An antibody Fv against a tRNA-ribosyltransferase family protein

A lone tryptophan stands among the leucines of a mostly helical site on the target, a tRNA-ribosyltransferase family protein from an uncultured Fibrobacter species. Every structure and binding outcome described here is a computational prediction, and none has been measured.

Target sequence, possibly one domain of the protein: MKTPPPPTLQCRGVGTPWNLPELIKRGVDMFDCILPAKNAQDGLVYTSRGVLRYKNAKFADDNRPLDPECDCHCCRNYTRAYVRHLFKTKEPLGWTLSTLHNLHFYLHLMQQARDHIEAGDFEDWSDKIIPQLQQEAE

Starting design: VH: EVQLVESGGGLVQPGGSLRLSCAASGFTFRDYFMTWVRQAPGKGLEWVSVIFFSGSANYADSVKGRFTISRHNSKNTLFLQMNSLRAEDTAVYYCARMNLELAMDVWGQGTTVTVSS VL: DIQMTQSPSSLSASVGDRVTITCRASQSVSPFLNWYQQKPGKAPKLLIFAGMLLHTGAPSRFSGSGSGTDFTLTISSLQPEDFATYYCQQGDLSLGLTFGQGTKLEIK

Predicted starting complex, target first:
Amino acid sequence: MKTPPPPTLQCRGVGTPWNLPELIKRGVDMFDCILPAKNAQDGLVYTSRGVLRYKNAKFADDNRPLDPECDCHCCRNYTRAYVRHLFKTKEPLGWTLSTLHNLHFYLHLMQQARDHIEAGDFEDWSDKIIPQLQQEAE
Amino acid sequence: EVQLVESGGGLVQPGGSLRLSCAASGFTFRDYFMTWVRQAPGKGLEWVSVIFFSGSANYADSVKGRFTISRHNSKNTLFLQMNSLRAEDTAVYYCARMNLELAMDVWGQGTTVTVSS
Amino acid sequence: DIQMTQSPSSLSASVGDRVTITCRASQSVSPFLNWYQQKPGKAPKLLIFAGMLLHTGAPSRFSGSGSGTDFTLTISSLQPEDFATYYCQQGDLSLGLTFGQGTKLEIK
Repeated sequence: MKTPPPPTLQCRGVGTPWNLPELIKRGVDMFDCILPAKNAQDGLVYTSRGVLRYKNAKFADDNRPLDPECDCHCCRNYTRAYVRHLFKTKEPLGWTLSTLHNLHFYLHLMQQARDHIEAGDFEDWSDKIIPQLQQEAE
Repeated sequence: EVQLVESGGGLVQPGGSLRLSCAASGFTFRDYFMTWVRQAPGKGLEWVSVIFFSGSANYADSVKGRFTISRHNSKNTLFLQMNSLRAEDTAVYYCARMNLELAMDVWGQGTTVTVSS
Repeated sequence: DIQMTQSPSSLSASVGDRVTITCRASQSVSPFLNWYQQKPGKAPKLLIFAGMLLHTGAPSRFSGSGSGTDFTLTISSLQPEDFATYYCQQGDLSLGLTFGQGTKLEIK
């Protein structure tokens, strides 16, 4: 049976990171950029190790980036403690950095999913990554 | 060095067609959205099209149905097929890379398209 | 369709001046607002992204501010190389990647 061509979708709707591999497999190509912004407003970011609620007091002195494996502007230049401070003091930069991180993370995850589809190991990769994305990041 | 080099511009009659190319080097081409942006003589910048990872695309209303953006990832090349050209399509056409923070961080030098009788 | 309106359309200033350029979107684009500089005969260069973040290699005298529909580019102390045309551009993929009409900054 021929695989139908993937449909084109704009950056719309709601997609958590752990739903993303399956949506991409079904031809969902873009995200609604609003979801990363809304979650950043709630003090939540997504990482390769799970959900990070960076307003939590345990991150007050955490000098790691939001995600040590991420290459976004925020992870290259700012720490969890600093982003938490910006959010706690209601500085607009905190929301901007968190939103850019979540967007970069979603787009990078899309790249990874496509790479694993091409390599033929998508199902194995997806089975491993989904639980990692759903956990609480430490 | 990250580079984008456009080619394929020229003089074309109204109703004609032209295909622009953009050769990319110095980065992993398939990992970026790519765009075309044009600038009519003495005018401002006008977004034309963006192409995503899958090859799906969005277009400005002014070119929708007439222009087709495409990419060949293994050859690091972006294309713009322009059909049913009009005088108003006369412009310098830039190829630009869009990073994952949704900014056009690398631009080519531009190629000139002139649509004239 | 989103419209991006810059103000002023042109501006004359002297070296050392503080310069402010504004950009208004017809609907919210926050945080995906970018600023570019273009000199005559050259391709644009990215200066500011996400409304306020300085692009690598852009001079620190450039800053961005604003949110929602209203954004500002500020040059704190104008230098001779800053005479150029400046464009805002919204980067939300769902709204069309629309540019403002430009602001030409000229030497007084």

Binder residues are marked HC (heavy chain) or LC (light chain), and unmarked residues belong to the target. Numbering runs sequentially along each chain. Each step is compared with the working design, the best so far.

The first step, LC L93T, comes out behind in the prediction. The CDR-L3 leucine rests against target M30, while threonine finds no steady contact. A shorter, more polar side chain probably serves that methionine poorly, and the leucine stays.

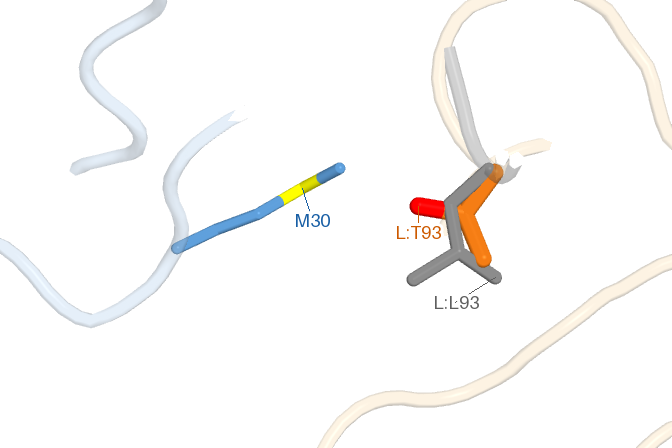
LC L93T beside target M30, with the old side chain in gray, the new one in orange and target residues in blue. These views use one predicted model apiece and draw its polar contacts as dashes; the text follows the consensus of the predictions, so the two can differ.

LC S30P gives a large predicted loss and is dropped. Serine in CDR-L1 lies against the tryptophan, target W95, and with proline the complex cannot be placed reliably. Proline restricts the backbone and removes its amide hydrogen, which may distort the loop.

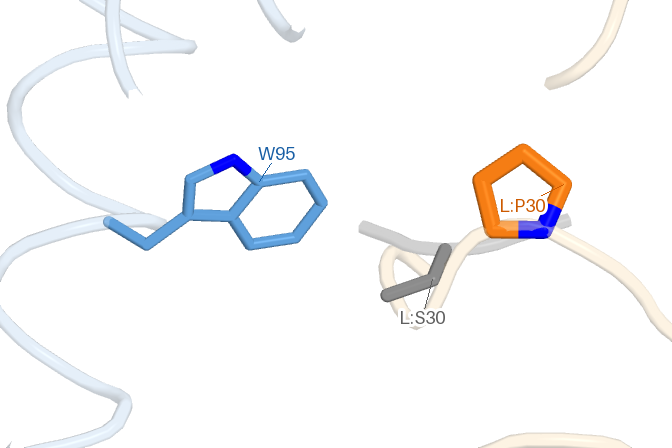
LC S30P laid onto the earlier pose, near target W95.

HC E101N falls far behind in the prediction. The CDR-H3 glutamate hydrogen-bonds to the backbone of target H73 and touches both H73 and L100. Asparagine leaves the binding mode uncertain, perhaps because it is shorter and uncharged and cannot keep that bond. Glutamate is retained.

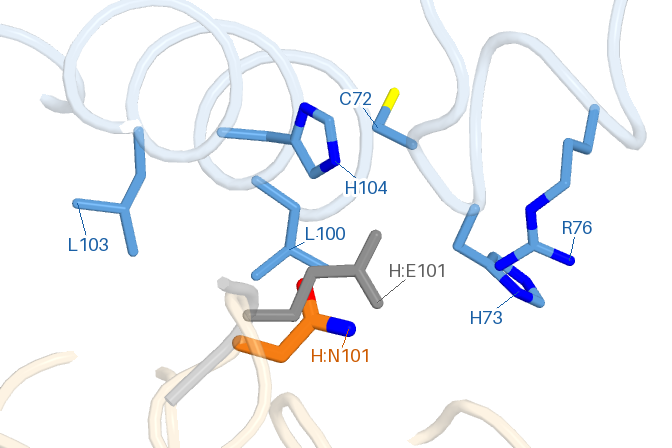
HC E101N overlaid on the earlier pose, with target H73, R76 and L100.

LC P31I brings a predicted gain and enters the working design. Proline in CDR-L1 contacts target W95 and T99, whereas isoleucine contacts T96 and T99. Its branched hydrocarbon may fit the threonine methyl groups better, though freeing the backbone from proline could also contribute.

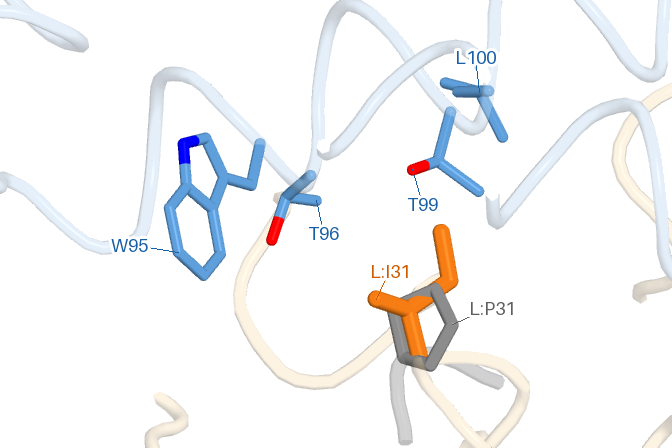
LC P31I among target W95, T96, T99 and L100.

With LC L53N, the predicted loss is large. The CDR-L2 leucine sits against target H73, T96 and L97, and the asparagine variant has no dependable placement. An amide is similar in size but probably costly to bury on this largely nonpolar patch, so leucine remains.

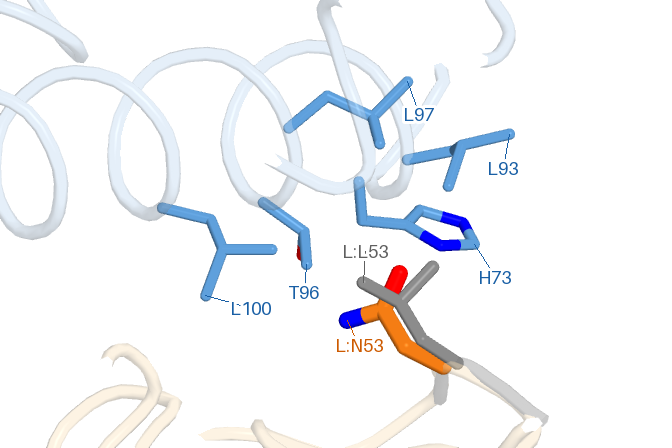
LC L53N on the earlier pose, facing target H73, T96 and L97.

LC F49T comes out far behind in the prediction and is set aside. Although it belongs to the framework, this phenylalanine contacts target H73. The threonine variant cannot be positioned with confidence, which suggests that the ring is needed to cover the histidine or to support neighboring loops.

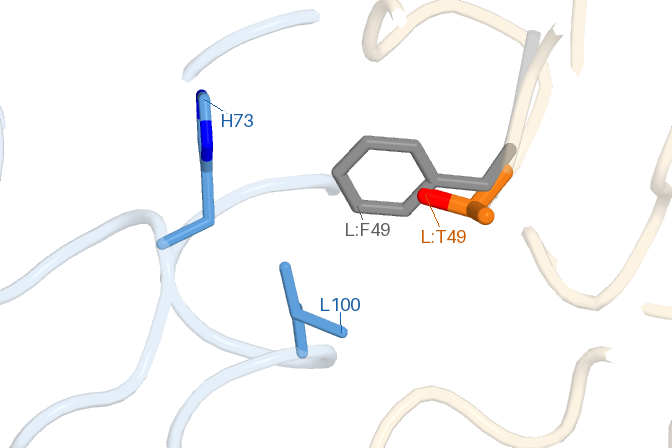
LC F49T with target H73 and L100.

HC F33S produces a large predicted loss. The CDR-H1 ring lies on target L107, and with serine no convincing complex emerges. Loss of hydrophobic cover for that leucine is a likely cause. Phenylalanine stays.

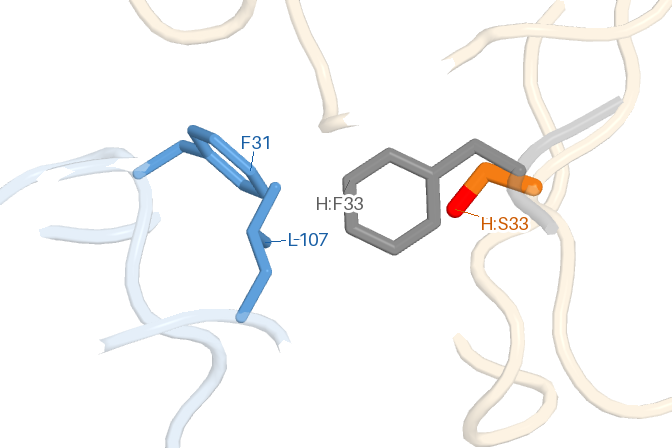
HC F33S superimposed on the earlier pose, near target F31 and L107.

For HC F53S, the prediction puts the variant far behind. The CDR-H2 phenylalanine only grazes target L107, Q111 and R114 in the working design. Serine makes a hydrogen bond to Q111, but the binder shifts on the target. Bulk here may help seat the binder in a way that the new bond cannot replace, and the substitution is discarded.

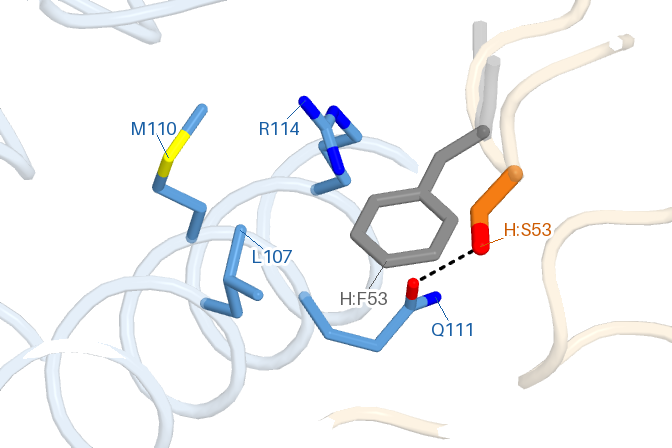
HC F53S beside target L107, M110, Q111 and R114.

LC S30R comes out about level in the prediction. Serine now just brushes target A37, and arginine brushes A37 and W95. Elsewhere, target Q111 gains a backbone hydrogen bond from HC D31 and contact with HC L100, without a net benefit. The long side chain seems tolerated but little used, so serine is kept.

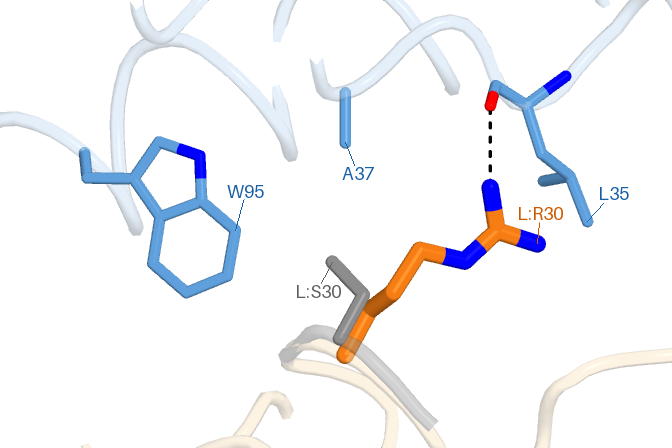
LC S30R near target L35, A37 and W95.

LC M52E leads to a large predicted loss. The CDR-L2 methionine nestles against target P92, L93 and T96, while the glutamate variant has no trustworthy pose. None of those residues offers a positive charge, so burying a carboxylate there is probably unfavorable. Methionine remains.

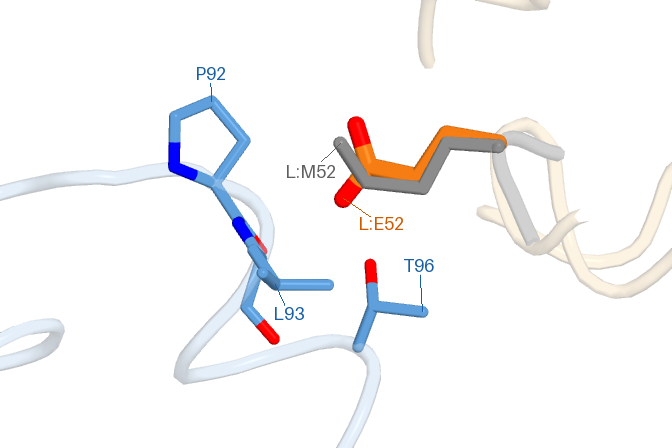
LC M52E laid onto the earlier pose, against target P92, L93 and T96.

HC R30S lands far behind in the prediction and is not kept. The CDR-H1 arginine forms salt bridges with target D115 and E118. Serine has neither the charge nor the reach for them, which plausibly explains why the variant's placement becomes uncertain.

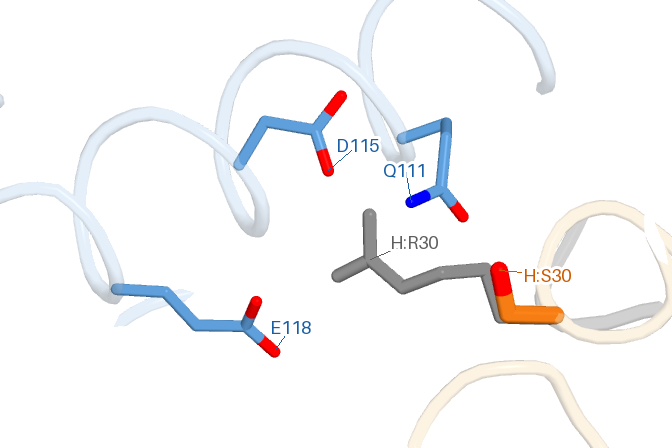
HC R30S overlaid on the earlier pose, with target Q111, D115 and E118.

HC F52E comes out ahead in the prediction and joins LC P31I in the working design. The CDR-H2 phenylalanine makes only glancing contact with target D29, whereas glutamate lies against M30 and F31. Around it, HC F33 and HC F53 pick up target M30 and HC V50 picks up F31, although HC S56 loses its hydrogen bond to D29. Replacing an underused ring may let the heavy chain settle more closely around this hydrophobic pair.

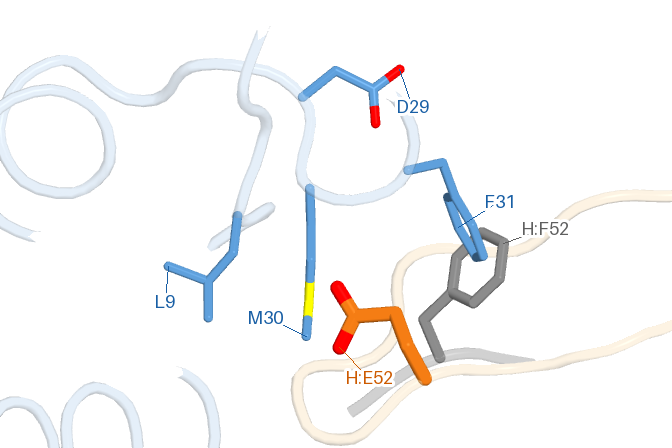
HC F52E beside target D29, M30 and F31.

HC F53M leaves the prediction essentially unchanged. Methionine contacts target M30 and Q111, as phenylalanine does. HC E52 gains a hydrogen bond to the M30 backbone but also approaches the like-charged D29, and these effects may offset each other. Taken with the serine result, this suggests that the position needs nonpolar bulk, which need not be aromatic. Phenylalanine is retained.

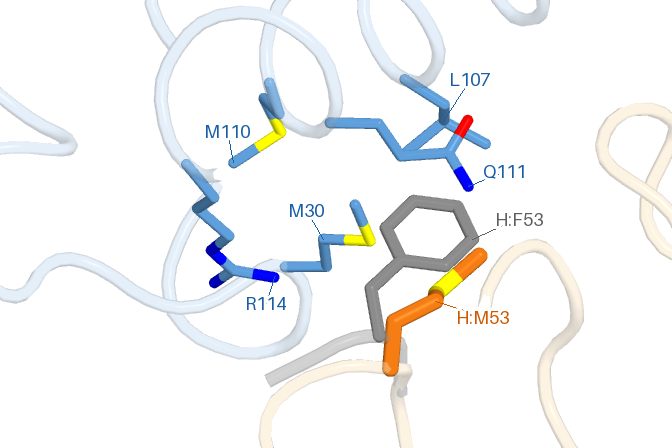
HC F53M with target M30, M110, Q111 and R114.

HC D31S yields a predicted gain and is carried forward. The CDR-H1 aspartate makes a backbone hydrogen bond to target Q111, and serine also hydrogen-bonds to that glutamine. Further away, HC N58 gains contact with target F31 and HC E101 with C72. The local bond alone does not explain the gain. These added contacts may contribute, as may removing a negative charge near the helix bearing target D115 and E118.

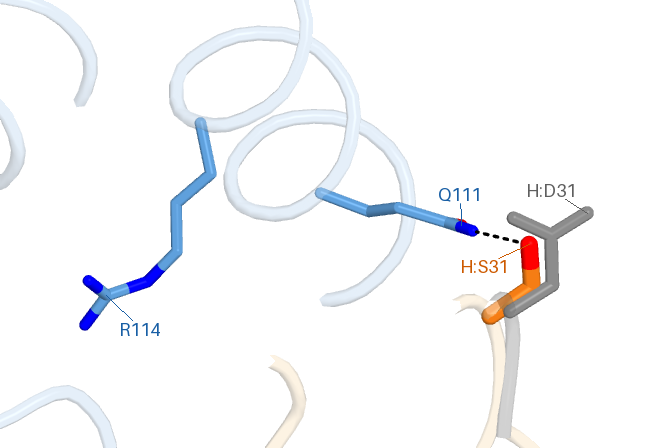
HC D31S near target Q111 and R114.

LC S30I is neither a clear gain nor a clear loss in the prediction. Serine at this point hydrogen-bonds to the backbone of target K38, and isoleucine trades that bond for contacts with C33, I34, A37 and W95. HC F53 also gains target M110, but HC F33 and HC N58 lose F31, and LC F32 loses K38. The exchanges appear to balance, and serine stays.

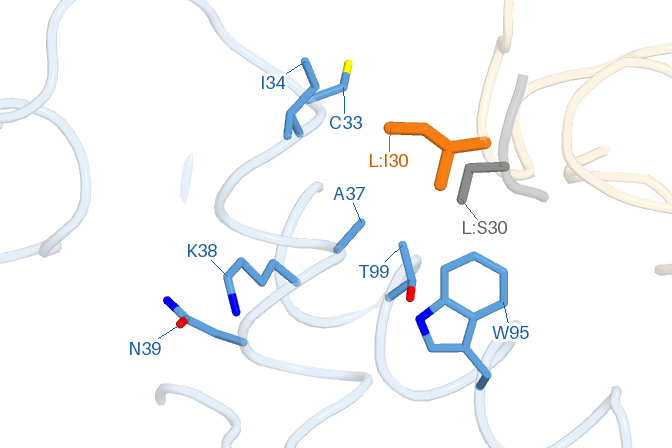
LC S30I among target C33, I34, A37, K38 and W95.

The best design overall carries LC P31I + HC F52E + HC D31S. It comes out far ahead of the start in the prediction, with a confidently modelled interface.

Final design: VH: EVQLVESGGGLVQPGGSLRLSCAASGFTFRSYFMTWVRQAPGKGLEWVSVIEFSGSANYADSVKGRFTISRHNSKNTLFLQMNSLRAEDTAVYYCARMNLELAMDVWGQGTTVTVSS VL: DIQMTQSPSSLSASVGDRVTITCRASQSVSIFLNWYQQKPGKAPKLLIFAGMLLHTGAPSRFSGSGSGTDFTLTISSLQPEDFATYYCQQGDLSLGLTFGQGTKLEIK

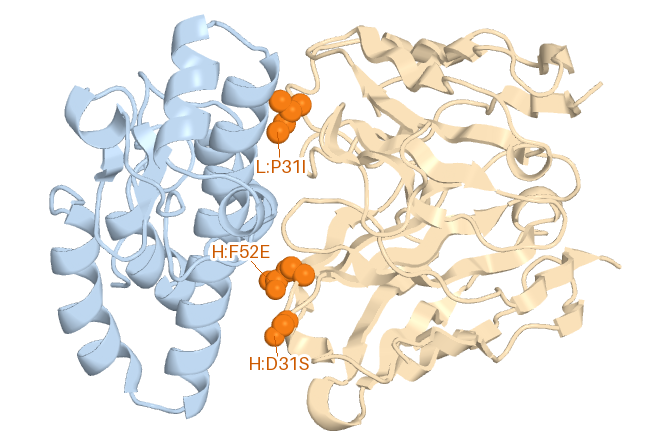
The whole final complex, with the target in pale blue, the binder in pale orange and the side chains that differ from the start as orange spheres.

The predictions favor broad nonpolar cover of this target's helices. On the light chain, that means LC I31 against target W95, T96, T99 and L100, LC M52 and LC L53 along the stretch from P92 to L97, and LC F49 on H73. Target M30 and F31 are best enclosed by large side chains: HC F33, which also covers L107, LC L93, and phenylalanine or methionine at HC position 53. HC L100, HC L102 and LC F32 cover the region from target L103 to H108, though they are untested.

Charge is favored where it has a partner. HC R30 pairs with target D115 and E118 when tested, although those bridges are not among the final contacts. HC E101 reaches the H73 backbone, and in the final model HC E52 forms a salt bridge with R114. Beside target Q111, neutral serine is preferred to aspartate at HC position 31.

The predictions disfavor small polar replacements for the hydrophobic contacts, a carboxylate against target P92 and L93, and shorter, neutral residues in place of HC R30 or HC E101. LC position 30 accepts serine, arginine or isoleucine about equally, but proline there is best avoided.